A tryptophan on a β-strand, with a second tryptophan on a nearby helix, marks the site studied here on RsfS, a ribosomal silencing factor from Pseudomonadota. The binder is a nanobody, and both chains are numbered sequentially, without antibody conventions. All structures and binding changes here are computed, not measured.

Target sequence: MTDLEHILSSLDDMKGVDITPLDVSTLTSITDHMVIVTGKNTRHTRSMMLALIDLYPSLTCGKPVIEGDDYNEWILVNFGDVIVHIMLAHVRDYYAIEKLWSKDL

Starting nanobody: QVQLQESGGGLVQAGGSLRLSCAGSGRTSDIEAMAWFRQAPGKEREFVSSIIWESGATVYRDSVKGRFTIARDNAANAVYLQMNSLKPEDTAVYYCAAATYPFPLRYWGQGTQVTVSS

A model of the two together, with the target as the first chain:
């Protein structure tokens, strides 16, 4: 399994809502994939963050960098080639960040 | 860390055109994308258009495709929204936003009013 596949499987096992992977490798140099997922509440967002942190020994990338875990309404988990955004539903709707990275084909 | 200033709004008749500008200052080298949102009175804010800074890739909401064009000026650290064939339903406050790492779309301008009259 690829690192992306491991990450997606972990989010699905944690019952992440609306798991949306975006291939951004042709759009930006920051990362290859962005994954946006909704948590039901801040305990759920934190639980998904912790599950992702526990994955890194099984991944080809290093230990992830975590941002935004003070309030757990929007958590960023950066594995390098994959960046995961864990958001409450209203935060995800308000910022609409996945629109930025949608390809125009 | 990034400051954004919109300009170019105003009153225009239906079928007319306006060009909005958004100038960035501060740590603009961190900008990865810029976007326009709009909010009409009593409605939720909605996405209008975006441009990825390095690649120039663009996205438009369906209702503005073919009428609005987003463009960047790297030298001026600015983005523009050319709005053609304006309709009364385009009336809104238009906000510029910048996406930076780690949390994109944290930086917003104060907005510029666009009013389209019949």
């Amino acid at each position: 399994m690829t690192d992306l596949e491991h990450i997606l499987s972990s989010l699905d096992d944690m019952k992440g809502v609306d798991i949306t992977p975006l291939d951004v490798s042709t759009l930006t140099s920051i990362t290859d994939h962005m994954v946006i997922v909704t948590g039901k509440n801040t305990r759920h967002t934190r639980s998904m963050m912790l599950a992702l942190i526990d994955l890194y020994p099984s991944l080809t990338c290093g230990k992830p960098v975590i941002e935004g875990d003070d309030y757990n309404e929007w958590i960023l988990v950066n594995f390098g080639d994959v960046i995961v955004h864990i958001m409450l539903a209203h935060v995800r709707d308000y910022y609409a960040i996945e629109k930025l990275w949608s390809k125009d084909l | 860390q990034v400051q954004l200033q919109e300009s170019g709004g105003g009153l225009v008749q239906a079928g007319g055109s306006l060009r909005l500008s958004c100038a960035g200052s501060g740590r603009t080298s961190d900008i990865e994308a810029m976007a326009w949102f709009r909010q009409a009175p009593g409605k939720e804010r909605e996405f209008v258009s975006s441009i990825i800074w390095e690649s120039g890739a663009t996205v438009y909401r369906d209702s503005v495709k073919g009428r609005f064009t987003i463009a960047r000026d790297n030298a001026a650290n600015a983005v523009y929204l050319q709005m053609n064939s304006l309709k009364p339903e385009d009336t809104a406050v238009y906000y510029c936003a910048a996406a930076t790492y780690p949390f994109p779309l944290r930086y917003w301008g104060q907005g510029t009013q666009v009013t389209v009259s019949s």

What does Ile52→Arg do in the nanobody's CDR2? The mutant scores far below the starting design, our first baseline. Ile52 rests against the target's Trp101, a natural partner for a branched hydrocarbon. Arginine is longer and charged, and may not fit this arrangement, but the mutant has no reliable pose to inspect.

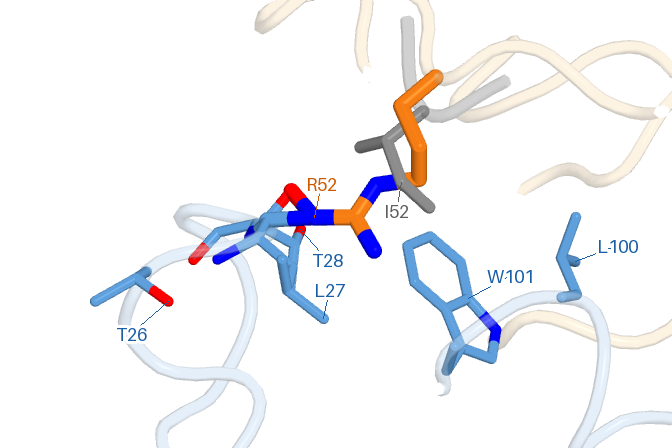
Ile52→Arg near target Leu27, Leu100 and Trp101, with the old side chain gray, the new one orange and target residues blue. Only one of the repeated predictions is pictured each time, with dashes for its possible hydrogen bonds; a bond that most other predictions lack is treated as absent in the text.

How does Glu54→Asp/Tyr101→Phe/Leu105→Gly/Arg106→Asn fare, spanning CDR2 and CDR3? It is expected to be a much weaker binder, and its placement is uncertain. Aspartate shortens the side chain that hydrogen-bonds to target Ser29, and phenylalanine lacks the hydroxyl that can bond to target Asn78. Glycine removes the leucine lying against target Tyr95, Ile97 and Leu100, while Arg106 only grazes the target. Any of these losses could contribute.

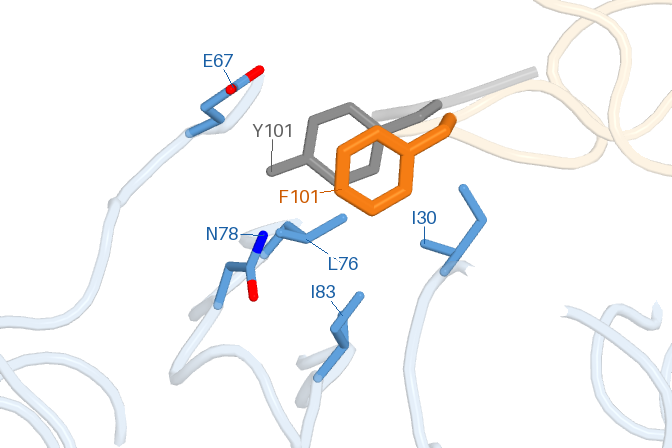
Tyr101→Phe with target Glu67, Leu76, Asn78 and Ile83.

And the all-hydrophobic set Ile52→Val/Val59→Ile/Tyr101→Leu/Leu105→Pro in the same loops? It is far inferior by the score, with no dependable docking. Val59 is marginal to the interface, but the other replacements shrink side chains that pack on the target. Leucine also cannot bond to target Asn78, and proline constrains the backbone, so matching hydrophobicity may not be enough.

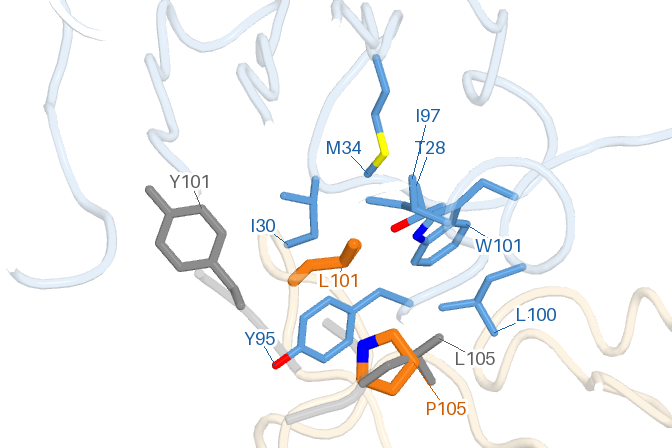
Tyr101→Leu/Leu105→Pro with target Ile30, Tyr95, Ile97 and Leu100.

What about Tyr101→Glu alone? This mutant scores below the baseline and lacks a trustworthy pose. Tyrosine covers target Leu76 and Ile83 while bonding to Asn78. Glutamate can accept hydrogen bonds, but it is probably a poor substitute for the ring on that greasy surface.

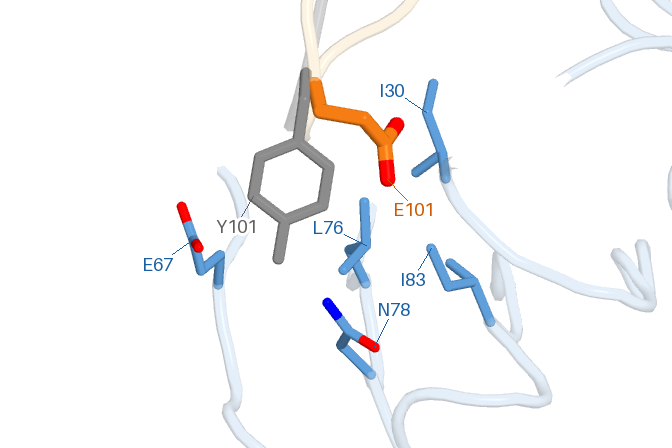
Tyr101→Glu with target Leu76, Asn78 and Ile83.

Where does Ala99→Ser/Phe103→Leu/Pro104→Asp/Leu105→His leave CDR3? A much weaker binder is expected, with no settled orientation. Ala99 hardly meets the target, but Phe103 lies on its Trp74 and Leu76, and Pro104 on its Trp74, His85 and Ile97. Adding polar groups along this largely nonpolar face may be costly, though no replacement is isolated.

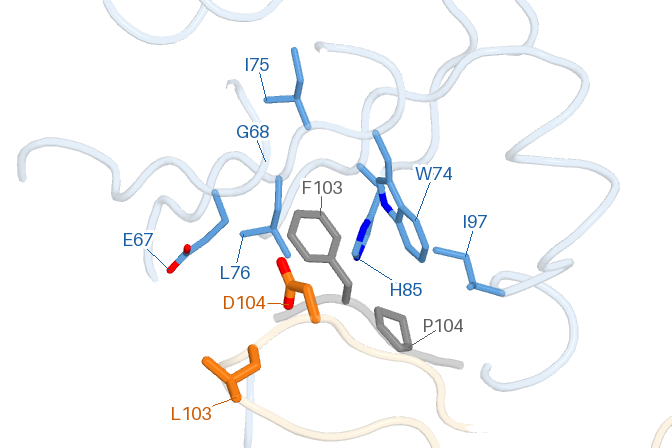
Pro104→Asp/Phe103→Leu laid onto the earlier design's pose, with target Trp74, Leu76, His85 and Ile97.

How do the larger side chains of Pro102→Arg/Phe103→Trp/Pro104→Tyr affect that loop? The mutant scores far below the baseline. Arginine might in principle pair with target Glu67, which Pro102 touches, but no convincing complex emerges. Removing both prolines while adding bulk may disturb the loop's shape.

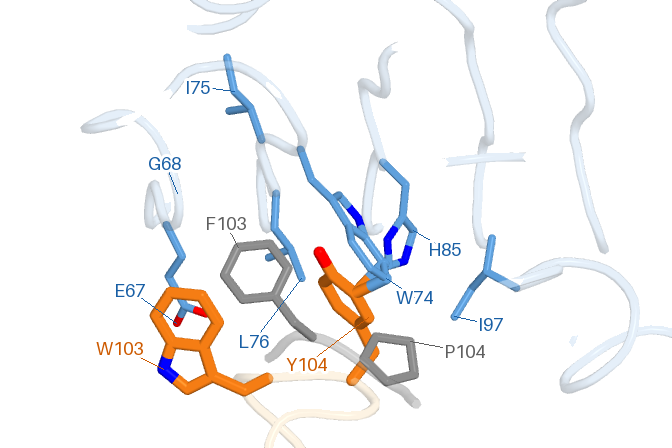
Phe103→Trp/Pro104→Tyr with target Glu67, Trp74, His85 and Ile97.

What follows from Ser50→Tyr/Ala57→Gly/Pro104→Arg/Leu105→Phe, divided between CDR2 and CDR3? This mutant is expected to be a stronger binder and becomes the baseline. Tyr50 keeps serine's contact with target Leu100 and adds a hydrogen bond to the backbone of target Tyr95. Arg104 lies along target Trp74 and Leu76 and bonds to the Trp74 backbone, using both its hydrocarbon stem and its polar tip. Phe105 packs on target Tyr95, while Gly57 has no lasting contact.

The whole pose shifts as well. The nanobody's framework residues Phe37 and Phe47 now meet target Tyr95 and Ala96, and its Ile52 gains target Leu100. Hydrogen bonds from its Arg45 to target Tyr94 and from its Ser55 to target Leu27 disappear. The gain belongs to the four replacements together.

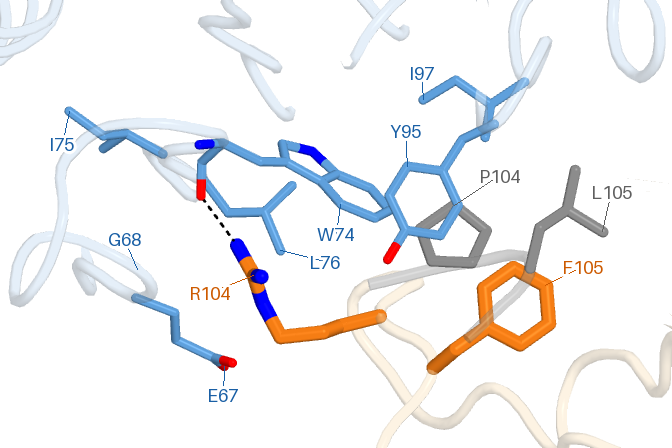
Pro104→Arg/Leu105→Phe with target Trp74, Leu76, Tyr95 and Ile97.

How does this baseline respond to Glu32→Arg/Glu54→Tyr/Phe103→Val, one replacement in each CDR? The result is far inferior by the score and cannot be placed reliably. Glu32 lies against target Ile30, Glu54 bonds to the side chain and backbone of target Ser29, and Phe103 now sits on target Ile97, Leu100 and Trp101. Losing glutamate's bonds is one possible cause, alongside the charge reversal and the lost ring.

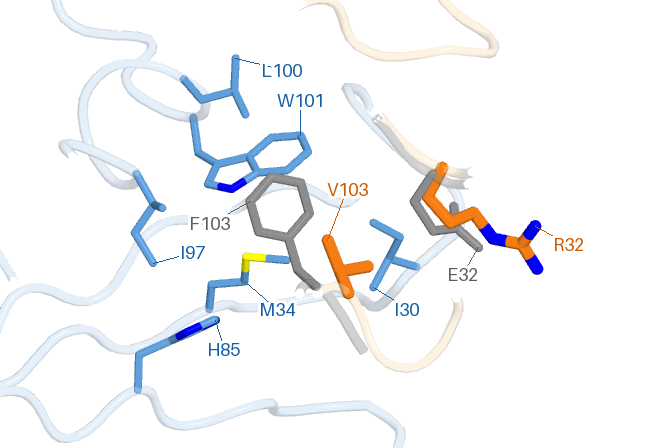
Phe103→Val/Glu32→Arg laid onto the earlier design's pose, with target Ile30, Ile97, Leu100 and Trp101.

What happens with Tyr50→Pro/Tyr101→Ile/Phe103→Tyr/Arg104→His? It scores far below the baseline, and its pose is unresolved. Phe103 merely gains a hydroxyl, but the other replacements alter side chains that bond to target Tyr95, Asn78 and Trp74. Proline may also distort the nanobody strand around position 50.

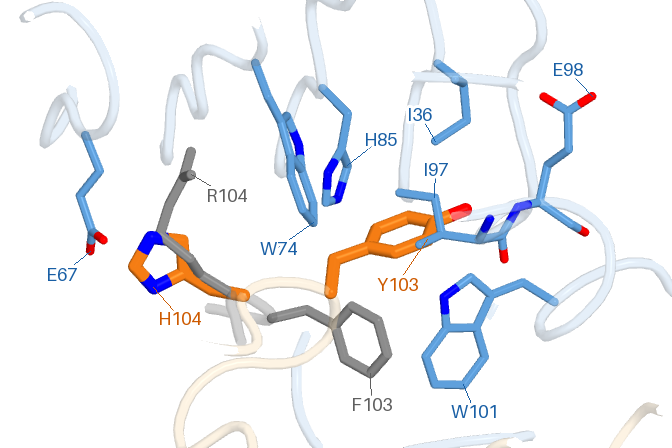
Phe103→Tyr/Arg104→His laid onto the earlier design's pose, with target Glu67, Trp74, Ile97 and Trp101.

And Glu32→Lys/Tyr50→Leu/Glu54→Tyr/Arg106→Pro, again across all three CDRs? A far weaker binder is expected, without a credible docking. In the baseline, Arg106 forms a salt bridge with target Glu67, which proline cannot do. The side chains that bond to target Ser29 and Tyr95 also go, so several polar anchors are at risk together.

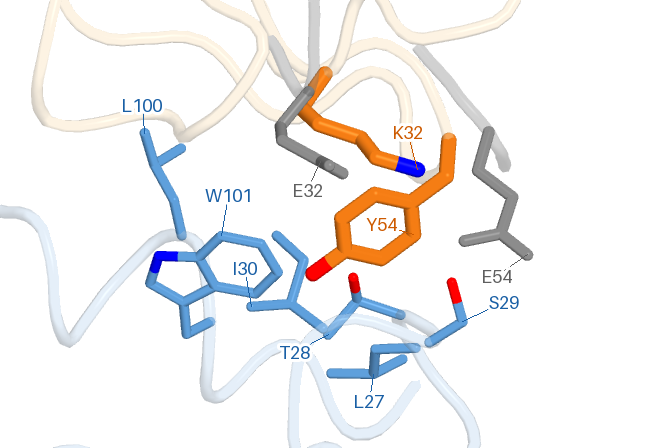
Glu54→Tyr/Glu32→Lys with target Thr28, Ser29 and Ile30.

What does a positive charge do in Tyr101→Arg? The mutant is far inferior by the score. Tyr101 now packs on target Ile30 and still bonds to target Asn78. Arginine offers hydrogen-bond donors but no aromatic ring, and the model finds no firm pose for it.

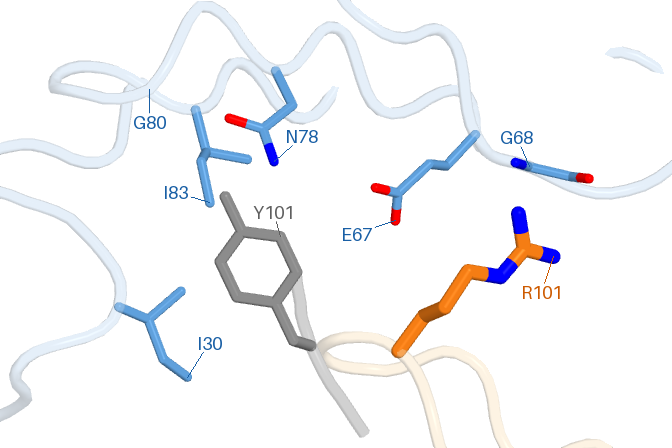
Tyr101→Arg with target Ile30, Glu67, Asn78 and Ile83.

How does the polar ring of Tyr101→His compare? It scores far below the baseline too, again with uncertain placement. Histidine is shorter and less hydrophobic than tyrosine. Together with the glutamate and arginine results, this suggests that the position needs tyrosine's combination of reach, packing surface and hydroxyl.

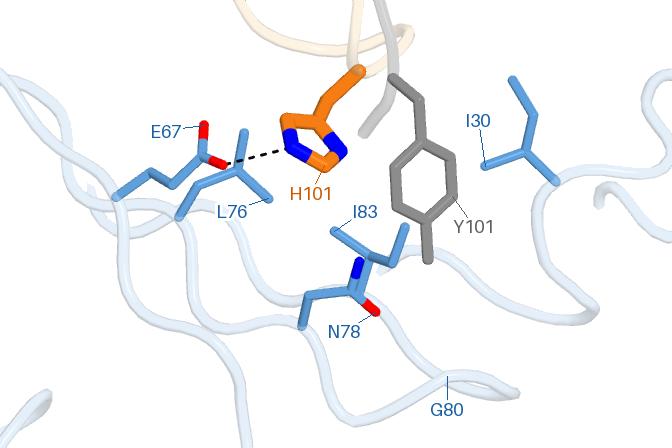
Tyr101→His with target Ile30, Leu76, Asn78 and Ile83.

What about Pro102→Val next door? A weaker binder is expected. Valine keeps proline's contacts with target Leu76 and Ile83 but loses Glu67. Its neighbors rearrange: Tyr101 leaves target Ile30 for Glu67 and Leu76, while Phe103 trades target Ile97 for Ile30. Proline's rigid ring probably helps hold the loop in register.

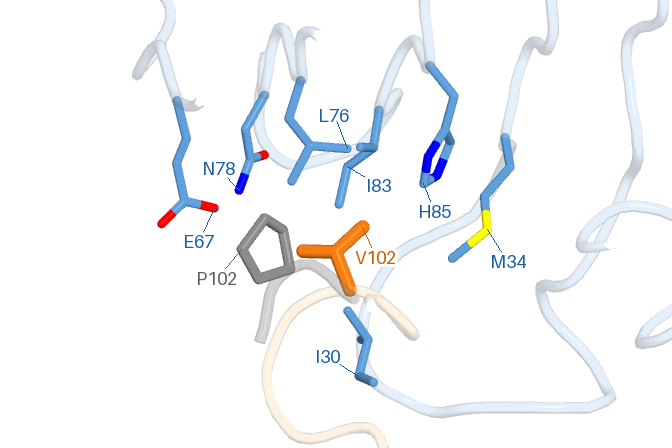
Pro102→Val with target Glu67, Leu76 and Ile83.

Where does Tyr50→Ile/Glu54→Pro/Arg104→Pro/Phe105→Arg land? It scores far below the baseline, with no clear binding mode. Three hydrogen-bonding side chains become nonpolar, and a charge replaces the ring against target Tyr95. Each changes the chemistry of an existing contact, and their effects cannot be separated.

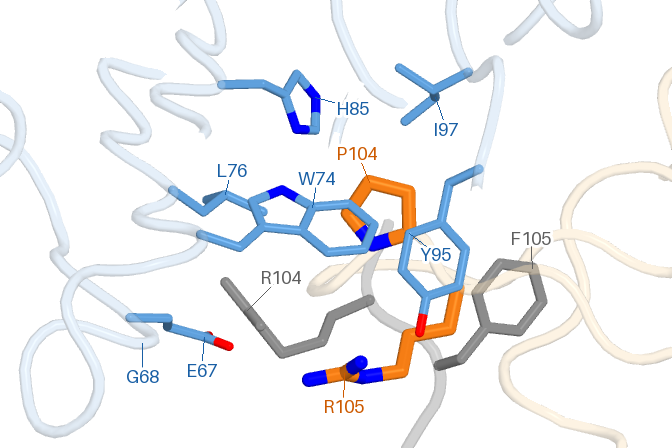
Arg104→Pro/Phe105→Arg with target Glu67, Trp74, Leu76 and Tyr95.

What if CDR3 is untouched, as in Glu32→Lys/Tyr50→Met/Glu54→His? The mutant is expected to be a much weaker binder, and its pose is doubtful. Methionine could pack on target Leu100 but cannot reproduce tyrosine's bond to the target's Tyr95 backbone. Both glutamates facing target Ser29 and Ile30 are also lost, which may matter more.

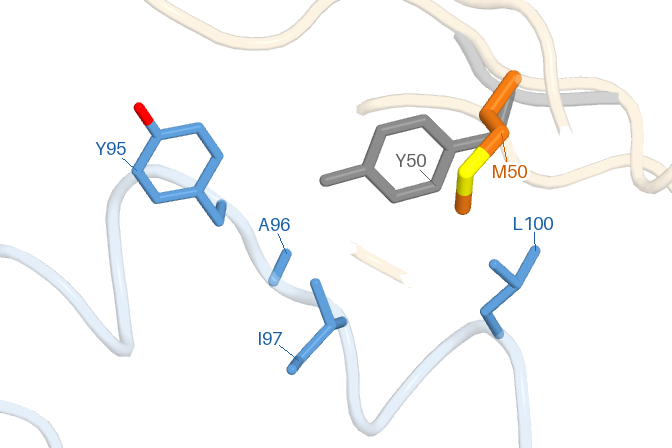
Tyr50→Met laid onto the earlier design's pose, with target Tyr95, Ala96 and Leu100.

What does Arg104→Pro do by itself, restoring the starting residue? It is far inferior by the score and has no reliable pose. Proline has neither arginine's reach along target Trp74 and Leu76 nor a donor for the Trp74 backbone. The shifted arrangement therefore seems to depend on Arg104.

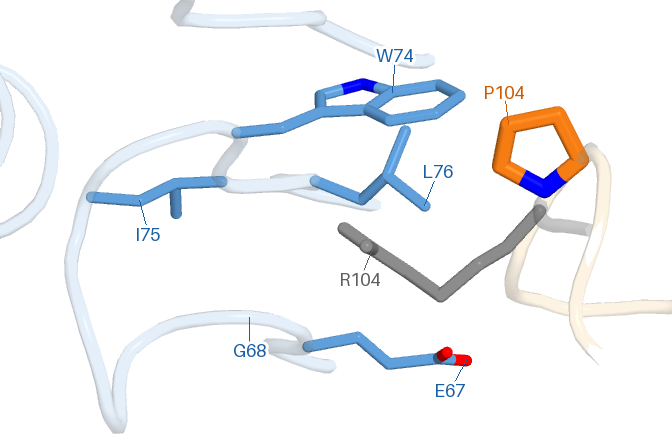
Arg104→Pro laid onto the earlier design's pose, with target Glu67, Trp74 and Leu76.

How does Ile52→Arg behave on the present baseline? It scores above it and is carried forward. Arginine preserves isoleucine's packing on target Leu100 and Trp101 and adds a hydrogen bond to the Leu100 backbone. The same replacement scores far lower in the starting design, so the shifted pose probably provides the room or geometry it needs.

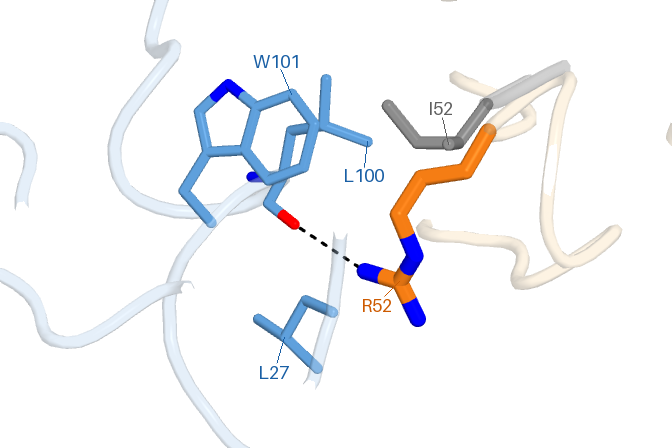
Ile52→Arg with target Leu27, Leu100 and Trp101.

What comes of Asp30→Glu/Tyr50→Ser/Phe103→Ser, touching all three CDRs? The mutant is superior by the score and becomes the baseline. Position 30 has no steady target contact with either residue. Ser50 gives up the bond to target Tyr95 and only brushes Leu100, while Ser103 skims the target's Met34, Ile97 and Trp101, where phenylalanine packs.

Elsewhere, the nanobody's Phe47 loses target Lys99 and its Trp108 loses target Tyr95. However, Arg52 gains target Leu27 and a bond to the target's Ser102 backbone, and Glu54 adds a bond to target Thr28. Removing bulk may let CDR2 settle closer, but the contacts do not fully explain the gain or assign it to one replacement.

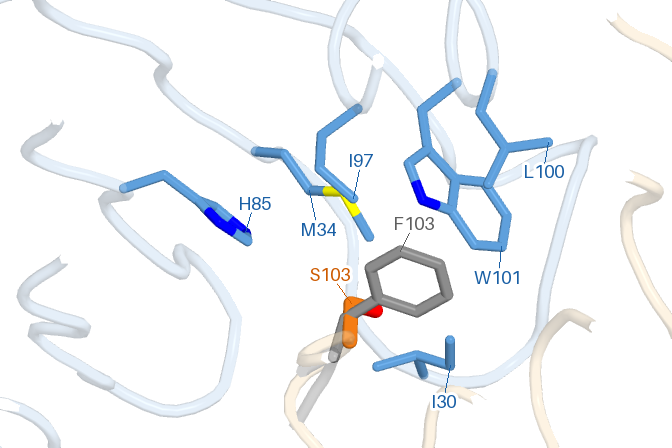
Phe103→Ser with target Met34, Ile97, Leu100 and Trp101.

That mutant is the best design overall and scores far above the start, with a moderately confident predicted interface. It carries Asp30→Glu/Ile52→Arg/Ala57→Gly/Phe103→Ser/Pro104→Arg/Leu105→Phe, with position 50 back to serine.

Final nanobody: QVQLQESGGGLVQAGGSLRLSCAGSGRTSEIEAMAWFRQAPGKEREFVSSIRWESGGTVYRDSVKGRFTIARDNAANAVYLQMNSLKPEDTAVYYCAAATYPSRFRYWGQGTQVTVSS

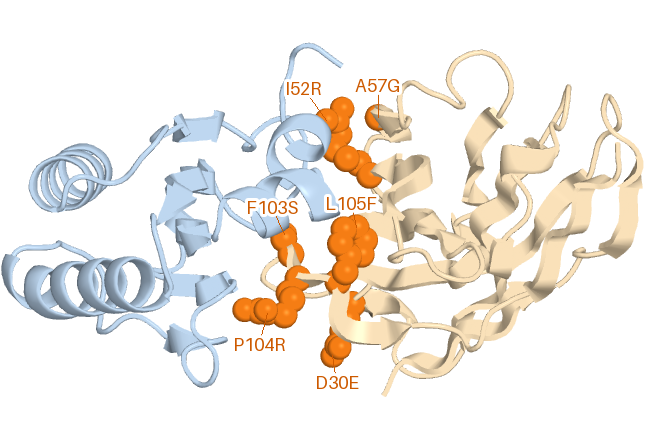
The whole final complex, with the target pale blue, the binder pale orange and side chains that differ from the start as orange spheres.

Against this target, the predictions favor side chains that both pack and hydrogen-bond. Single replacements give the clearest support for the binder's Tyr101 at target Ile30 and Asn78, its Arg104 along target Trp74 and Leu76, and, in the shifted pose, its Arg52 at target Leu100 and Trp101. They also favor a rigid Pro102 over target Leu76 and Ile83.

With less direct evidence, the predictions favor keeping the binder's Glu54 at target Thr28 and Ser29, its Glu32 beside target Ile30, its Phe37 and Phe105 on target Tyr95, and its Arg106 paired with target Glu67. Binder positions 50 and 103 can both be small in this setting. The changes to avoid are charged residues or histidine at binder position 101, valine at 102 and, once the pose has shifted, proline at 104.